# Mutational analysis of a minibinder against a GNAT family N-acetyltransferase

The starting design is an 85-residue minibinder that lays its first helix and second strand against a GNAT family N-acetyltransferase from Alteromonadales. All structures and binding effects described here come from computation rather than experiment.

Target sequence: MNDYLLKENILDSQAVIRLRSSVGWDSLSEPTLTKALANSIFFASIWHQGQAVAMGRIVGDGHQYFYLQDMIVDPAYQKLGLCQRITEHLVSQVKSIAEPGAFFGLMAAANVAGVYQKYGFVERPAHMPGMVMPIT

Starting binder sequence: NFDGYRELEFKFEVPGADYKFLFARKQALAKLSQKEGKNVLIFVQTEREEDKIKVNIKVLAPKSMSEEQVEKLKEEINKIISEYQ

Backbone model:
Amino acid sequence: MNDYLLKENILDSQAVIRLRSSVGWDSLSEPTLTKALANSIFFASIWHQGQAVAMGRIVGDGHQYFYLQDMIVDPAYQKLGLCQRITEHLVSQVKSIAEPGAFFGLMAAANVAGVYQKYGFVERPAHMPGMVMPIT
Amino acid sequence: NFDGYRELEFKFEVPGADYKFLFARKQALAKLSQKEGKNVLIFVQTEREEDKIKVNIKVLAPKSMSEEQVEKLKEEINKIISEYQ
Repeated sequence: MNDYLLKENILDSQAVIRLRSSVGWDSLSEPTLTKALANSIFFASIWHQGQAVAMGRIVGDGHQYFYLQDMIVDPAYQKLGLCQRITEHLVSQVKSIAEPGAFFGLMAAANVAGVYQKYGFVERPAHMPGMVMPIT
Repeated sequence: NFDGYRELEFKFEVPGADYKFLFARKQALAKLSQKEGKNVLIFVQTEREEDKIKVNIKVLAPKSMSEEQVEKLKEEINKIISEYQ
């Protein structure tokens, strides 16, 4: 029984907007998100009954810098291992093309850093924080 | 669903573990998209099976492109698909 189907680089902007909204995130416009998906290195989605219920997206230059972004599981489908399935898949894809010395990063929510440590991610030291600037 | 674009598809299959081959084609297609001013959007969609990867290259090309420009784009994409074999 294949109740949850992982698809590689298959997702549309409306599904991205729905998934982001399901976790309380704002979205850019559909045309902008379509361009963002087209310019992503990899992305993956998990589909249940014709609907995308989880996603993850790798952005970067495809050579030196890779970032995992938009790791989202619809709250109704959490605790089913979907985040782990997508993470494992995308990490495998990055490793298949990245040379030793490439950077692979993400910004983890406080309570999920341990999930990513299983895949080789390490927390940055507290005195060397990640930084973010909202664009307004 | 994007008004103002026509959609093109190019379907083929590759042996099941050749991600480096697929990524080289994705990089070449990204360069083609940049050459077109990023008005042409290209997705390399894959479905993994036990012994093969089914590939669908989905292209969103502006409806403002002439038929001649679209045919040239198709030729360039097919060249990229065949060039890394």

On binder strand 2, Val44 and Thr46 form backbone hydrogen bonds with the target's Asn9 and Glu8, and Arg48 makes a salt bridge to that glutamate. Leu41 and Phe43, on the same strand, rest against the target helix bearing Ala38. From binder helix 1, Tyr19, Phe23, Lys26 and Gln27 reach a neighbouring surface that includes the target's Ile41, His63, Gln93 and Ile97. Mutations always refer to the binder.

## Trial 1: Positions 19 and 26

Changing Tyr19 to Thr and Lys26 to Met reduces predicted binding. In helix 1, the tyrosine hydrogen-bonds to the target's Glu8 and lies against its Gln93 and Ser96, while the lysine donates a hydrogen bond to the target's Ser40 backbone. Threonine is much shorter and methionine lacks the amine, so either could be responsible. The variant has no reliable pose and is set aside.

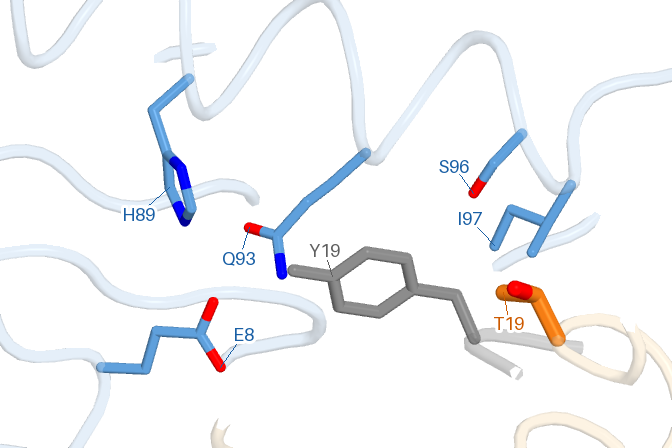
Tyr19 to Thr near target Glu8, Gln93 and Ser96, with the old side chain gray, the new one orange and target residues blue. Dashes in these pictures mark polar contacts in a single prediction; the discussion ignores those that don't recur across predictions.

## Trial 2: Positions 44 and 45

Val44 to Ala with Gln45 to His is predicted to impair binding, and the starting design is retained. The variant cannot be placed with confidence. Val44 bonds to the target's Asn9 through its backbone, which alanine could also do, but alanine favors strands less. Histidine may also fit poorly where glutamine meets the target's Ile10.

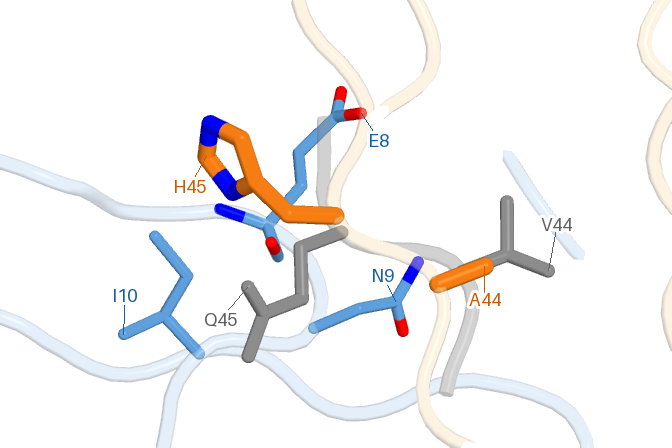
Val44 to Ala and Gln45 to His beside target Glu8, Asn9 and Ile10.

## Trial 3: Positions 2 and 41

With Phe2 to Met and Leu41 to Ala, predicted binding is essentially unchanged, and neither is kept. Methionine, in the N-terminal loop, extends the contact with target Thr34 to Glu30 and Pro31. Alanine only grazes the target's Lys35 and Ala38, where leucine packs. Binder Thr46 loses its backbone pairing, while binder Tyr19 and Ser33 gain hydrogen bonds, so gains may offset losses.

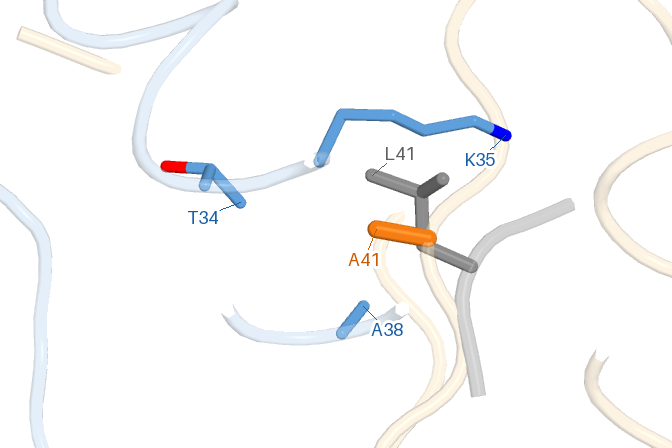
Leu41 to Ala facing target Thr34, Lys35 and Ala38.

## Trial 4: Positions 2 and 46

Phe2 to Pro with Thr46 to Val improves predicted binding, and both are carried forward. Proline still touches the target's Thr34. Valine gives up threonine's side-chain hydrogen bond to target Glu8 but keeps the backbone pairing and packing, and binder Arg48 now packs there too. The hydroxyl therefore seems dispensable, and valine's preference for strands may help, although neither mutation is isolated.

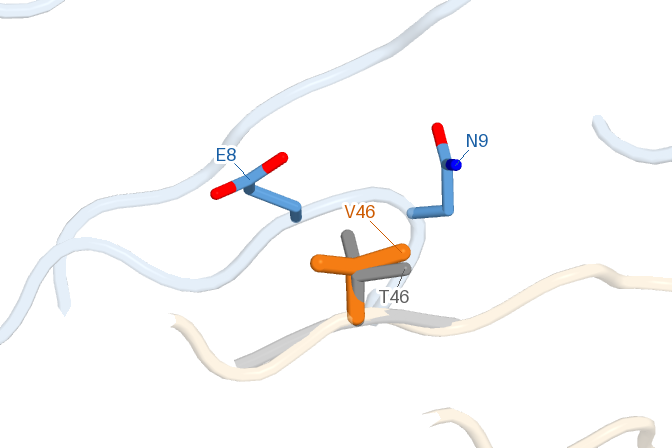
Thr46 to Val alongside target Glu8 and Asn9.

## Trial 5: Positions 21 and 45

Phe21 to Val and Gln45 to Glu are predicted to be tolerated, without a gain, so the best design so far stands. Position 21, in helix 1, has no persistent target contact with either residue. Glutamate has nearly the shape of glutamine and preserves the packing on target Ile10.

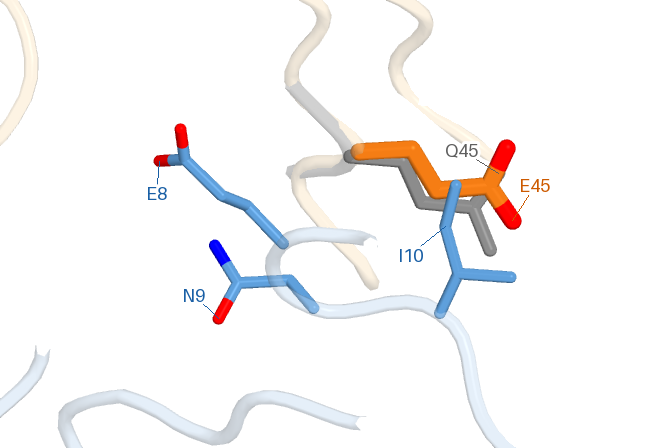
Gln45 to Glu near target Glu8, Asn9 and Ile10.

## Trial 6: Positions 23 and 45

For Phe23 to Ile with Gln45 to Asn, the predicted effect is strongly negative. No dependable pose emerges, and the pair is dropped. The Phe23 ring lies against the target's Ile41 and Ile97, a hydrophobic patch that the smaller, branched isoleucine may cover poorly. Asparagine also shortens the side chain that meets target Ile10.

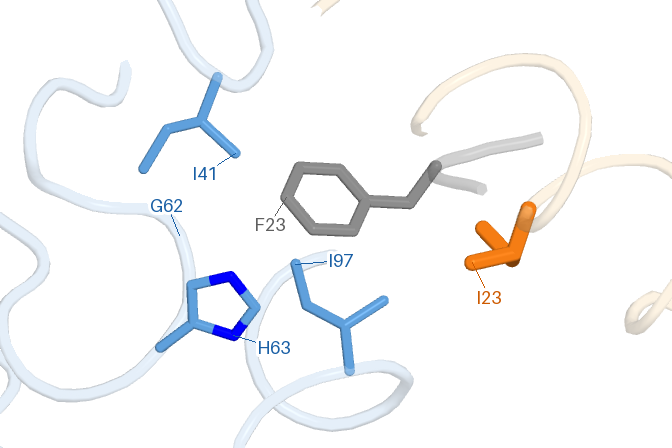
Phe23 to Ile, laid onto the earlier design's pose, with target Ile41, Gly62, His63 and Ile97.

## Trial 7: Positions 41 and 48

Leu41 to Ile combined with Arg48 to Asn is predicted to be highly damaging and is not kept. The binder's placement becomes uncertain. Neutral, short asparagine cannot replace arginine's salt bridge to target Glu8. Isoleucine branches closer to the backbone than leucine, which may disturb the fit against the target's Thr34, Lys35 and Ala38.

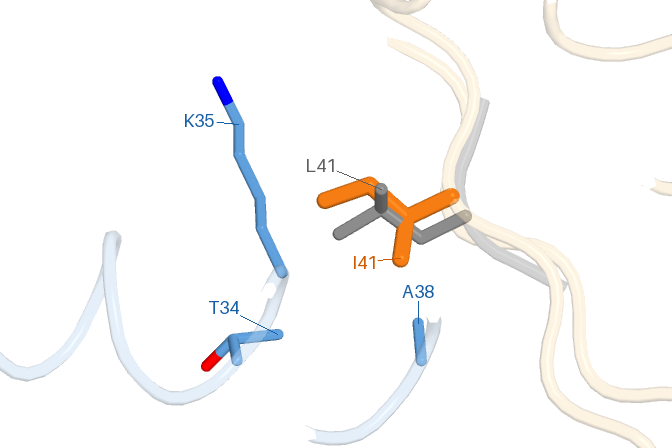
Leu41 to Ile opposite target Thr34, Lys35 and Ala38.

## Trial 8: Positions 19 and 42

Tyr19 to Asp with Ile42 to Val is predicted to be advantageous, giving a new best design so far. Tyrosine's remaining contact is packing on target Gln93; aspartate adds a hydrogen bond to it and touches target Phe42, despite sitting near the like-charged target Glu8. Valine, like isoleucine, only brushes target Ala38.

Elsewhere, binder Lys20 gains packing on target Ile97, and binder Lys26 bonds to the target's Ala38 backbone. The smaller side chains may let the binder settle more favorably.

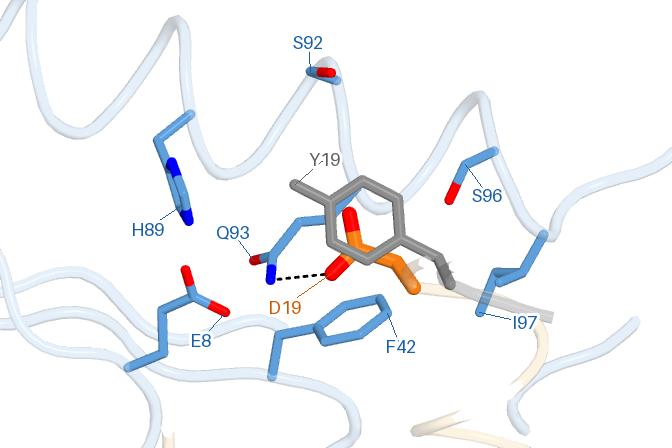
Tyr19 to Asp among target residues including Glu8, Phe42, Gln93 and Ile97.

## Trial 9: Positions 41, 45 and 60

Leu41 to Ile, Gln45 to Leu and Leu60 to Val together reduce predicted binding sharply, leaving no trustworthy pose, and are discarded. Leucine cannot make the side-chain hydrogen bond that Gln45 now offers the target's Asn9 backbone. Leu60, on strand 3, has only marginal contact with target Thr34. Ile41 recurs from trial 7, which makes it suspect without establishing it as the cause.

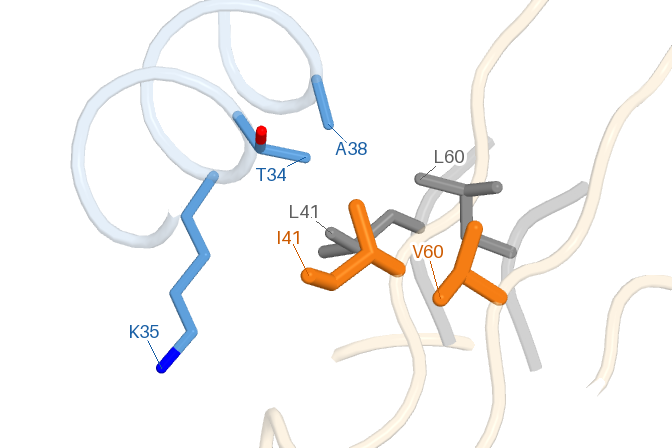
Leu41 to Ile and Leu60 to Val near target Thr34, Lys35 and Ala38.

## Trial 10: Positions 45 and 47

Gln45 to Val with Glu47 to Leu is predicted to impair binding severely, so the trial 8 design remains. The original strand 2 residues lie along the target's Lys7, Asn9 and Ile10. Their nonpolar replacements remove a hydrogen-bonding group and a negative charge near the lysine, which may explain why the pose is no longer well defined.

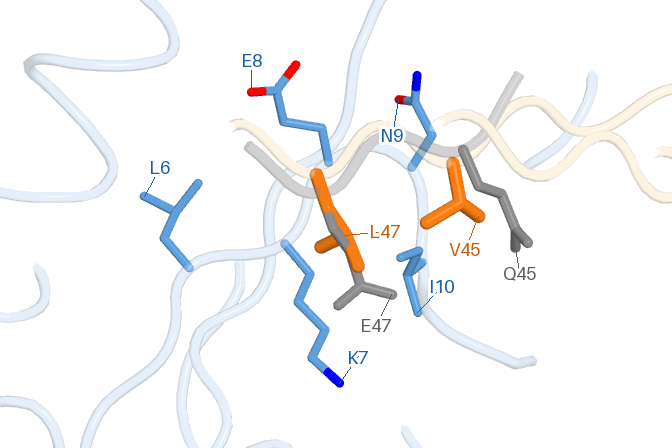
Gln45 to Val and Glu47 to Leu, laid onto the earlier design's pose, beside target Leu6 through Ile10.

## Trial 11: Positions 1 and 14

Asn1 to Ser and Val14 to Leu have a positive predicted effect, and both are adopted. Neither the N-terminal residue nor position 14, on strand 1, contacts the target consistently before or after. The contacts do not explain the gain.

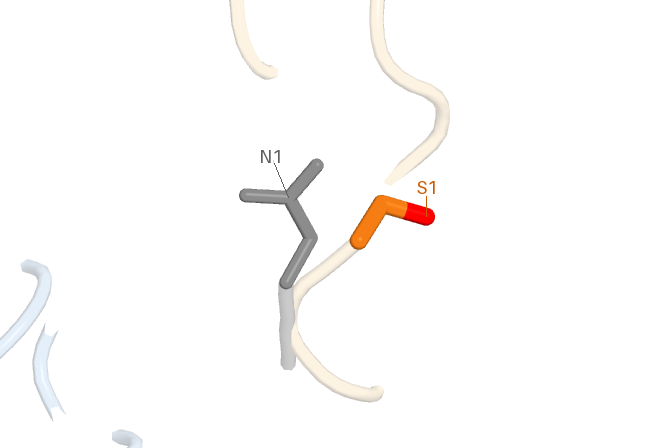
Asn1 to Ser, with no target residue close enough to be drawn.

## Trial 12: Positions 43 and 44

After Phe43 to Ile and Val44 to Ser, predicted binding is greatly reduced, and both are rejected. The variant lacks a credible pose. The binder's Phe43 packs against the target's Leu37, Ala38 and Phe43, and isoleucine probably cannot fill the same space. Serine may also weaken the strand where it bonds to target Asn9.

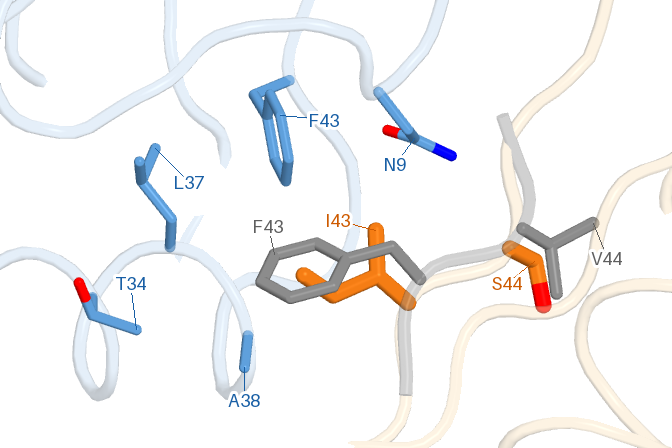
Phe43 to Ile and Val44 to Ser with target Asn9, Thr34, Leu37, Ala38 and Phe43.

## Trial 13: Positions 2 and 61

The predicted effect of Pro2 to Leu with Ala61 to Val is negative, and neither is retained. Leucine keeps the contact with target Thr34 and adds target Pro31, while position 61, on strand 3, stays out of steady contact. Lost packing thus offers no explanation; a more flexible loop or crowding within the binder might.

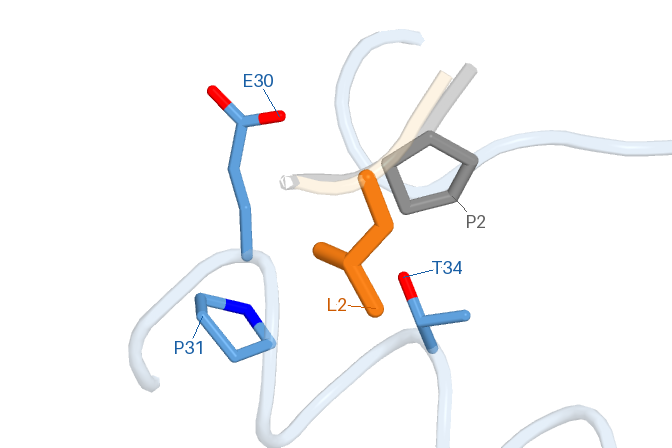
Pro2 to Leu next to target Glu30, Pro31 and Thr34.

## Trial 14: Positions 25, 45 and 78

Arg25 to Leu, Gln45 to Glu and Asn78 to Arg are together predicted to improve binding, and all enter the best design so far. Positions 25 and 78, in helices 1 and 2, make no lasting target contact. Glu45 keeps the packing on target Ile10 but loses glutamine's contacts with target Asn9, and binder Lys26 loses its bond to the target's Ser40 backbone. These losses do not account for a gain, which may arise within the binder.

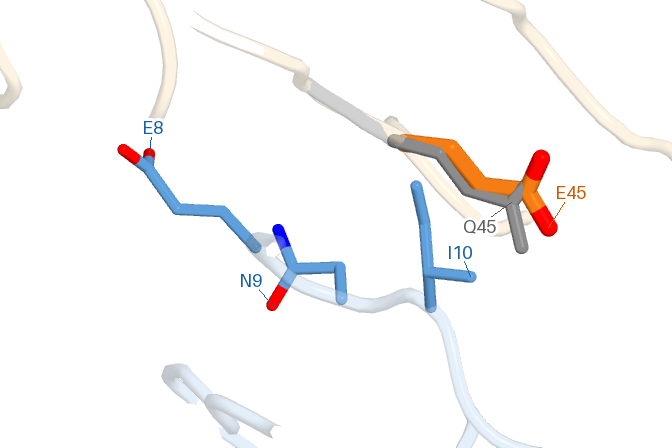
Gln45 to Glu beside target Glu8, Asn9 and Ile10.

## Trial 15: Positions 7 and 15

Glu7 to Asp with Pro15 to Val leaves predicted binding about the same and is not carried forward. Both sites, in strand 1 and a loop, lack steady target contacts. Binder Glu47 loses its packing on target Ile10, apparently at little cost.

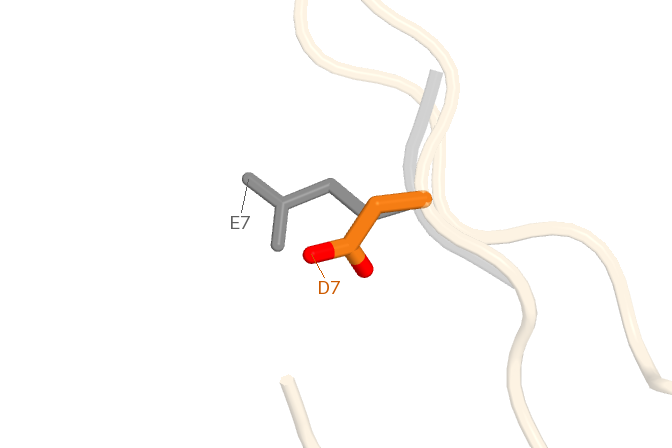
Glu7 to Asp, with no target residue within drawing range.

## Trial 16: Positions 27 and 47

Gln27 to Thr and Glu47 to Trp are predicted to be tolerated but bring no advantage and are left out. Threonine gives up what is by now a faint contact with target His63. Tryptophan packs on target Ile10 but loses glutamate's contact with target Lys7. A negative charge at position 47 therefore appears optional, and its removal alone is unlikely to explain trial 10.

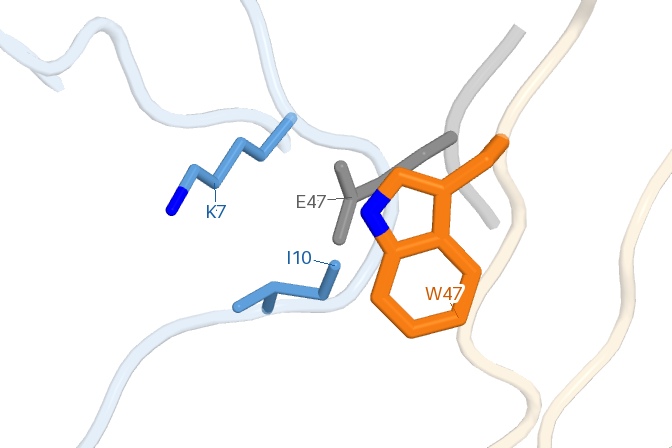
Glu47 to Trp near target Lys7 and Ile10.

## Trial 17: Positions 26 and 47

Lys26 to Asp with Glu47 to Gly causes a large reduction in predicted binding, with no convincing pose, and is dropped. Aspartate cannot donate lysine's hydrogen bond to the target's Ala38 backbone, and its charge is ill suited to a carbonyl oxygen. Glycine removes the side chain lying on target Lys7 and Ile10 and may loosen strand 2.

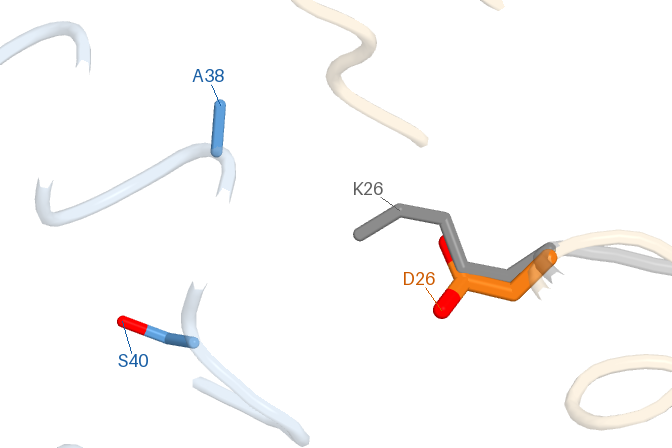
Lys26 to Asp, laid onto the earlier design's pose, near target Ala38 and Ser40.

## The final design

The trial 14 design is the best overall, with a confidently modelled interface and predicted binding far better than the start. It carries Ser1, Pro2, Leu14, Asp19, Leu25, Val42, Glu45, Val46 and Arg78.

Final binder sequence: SPDGYRELEFKFELPGADDKFLFALKQALAKLSQKEGKNVLVFVEVEREEDKIKVNIKVLAPKSMSEEQVEKLKEEIRKIISEYQ

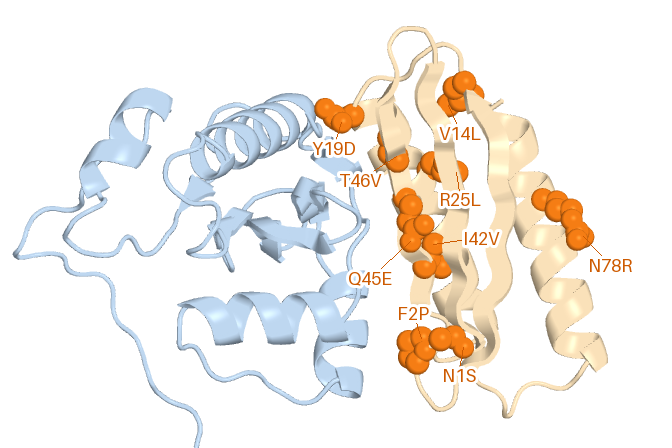
The final complex, with the target pale blue, the binder pale orange and side chains that differ from the start as orange spheres.

## What the predictions favor

Because mutations always came in groups, individual preferences remain inferences. The predictions favor a binder strand paired with the target's Glu8 and Asn9, with strand-forming valines at 44 and 46 and arginine at 48 for the salt bridge. Position 45 accepts glutamine or glutamate against target Ile10, and position 47 accepts glutamate or tryptophan.

Hydrophobic packing is best supplied by binder Phe23 on target Ile41 and Ile97, binder Phe43 on target Leu37, Ala38 and Phe43, and binder Leu41 against the helix bearing Ala38. In binder helix 1, the models favor Asp19 bonding to target Gln93, Lys20 resting on target Ile97, and Lys26 donating to the target backbone.

The changes to avoid are those seen only in variants with reduced predicted binding, chiefly isoleucine at 23, 41 or 43, alanine or serine at 44, histidine, asparagine, leucine or valine at 45, leucine or glycine at 47, threonine at 19, and replacement of Lys26 or Arg48.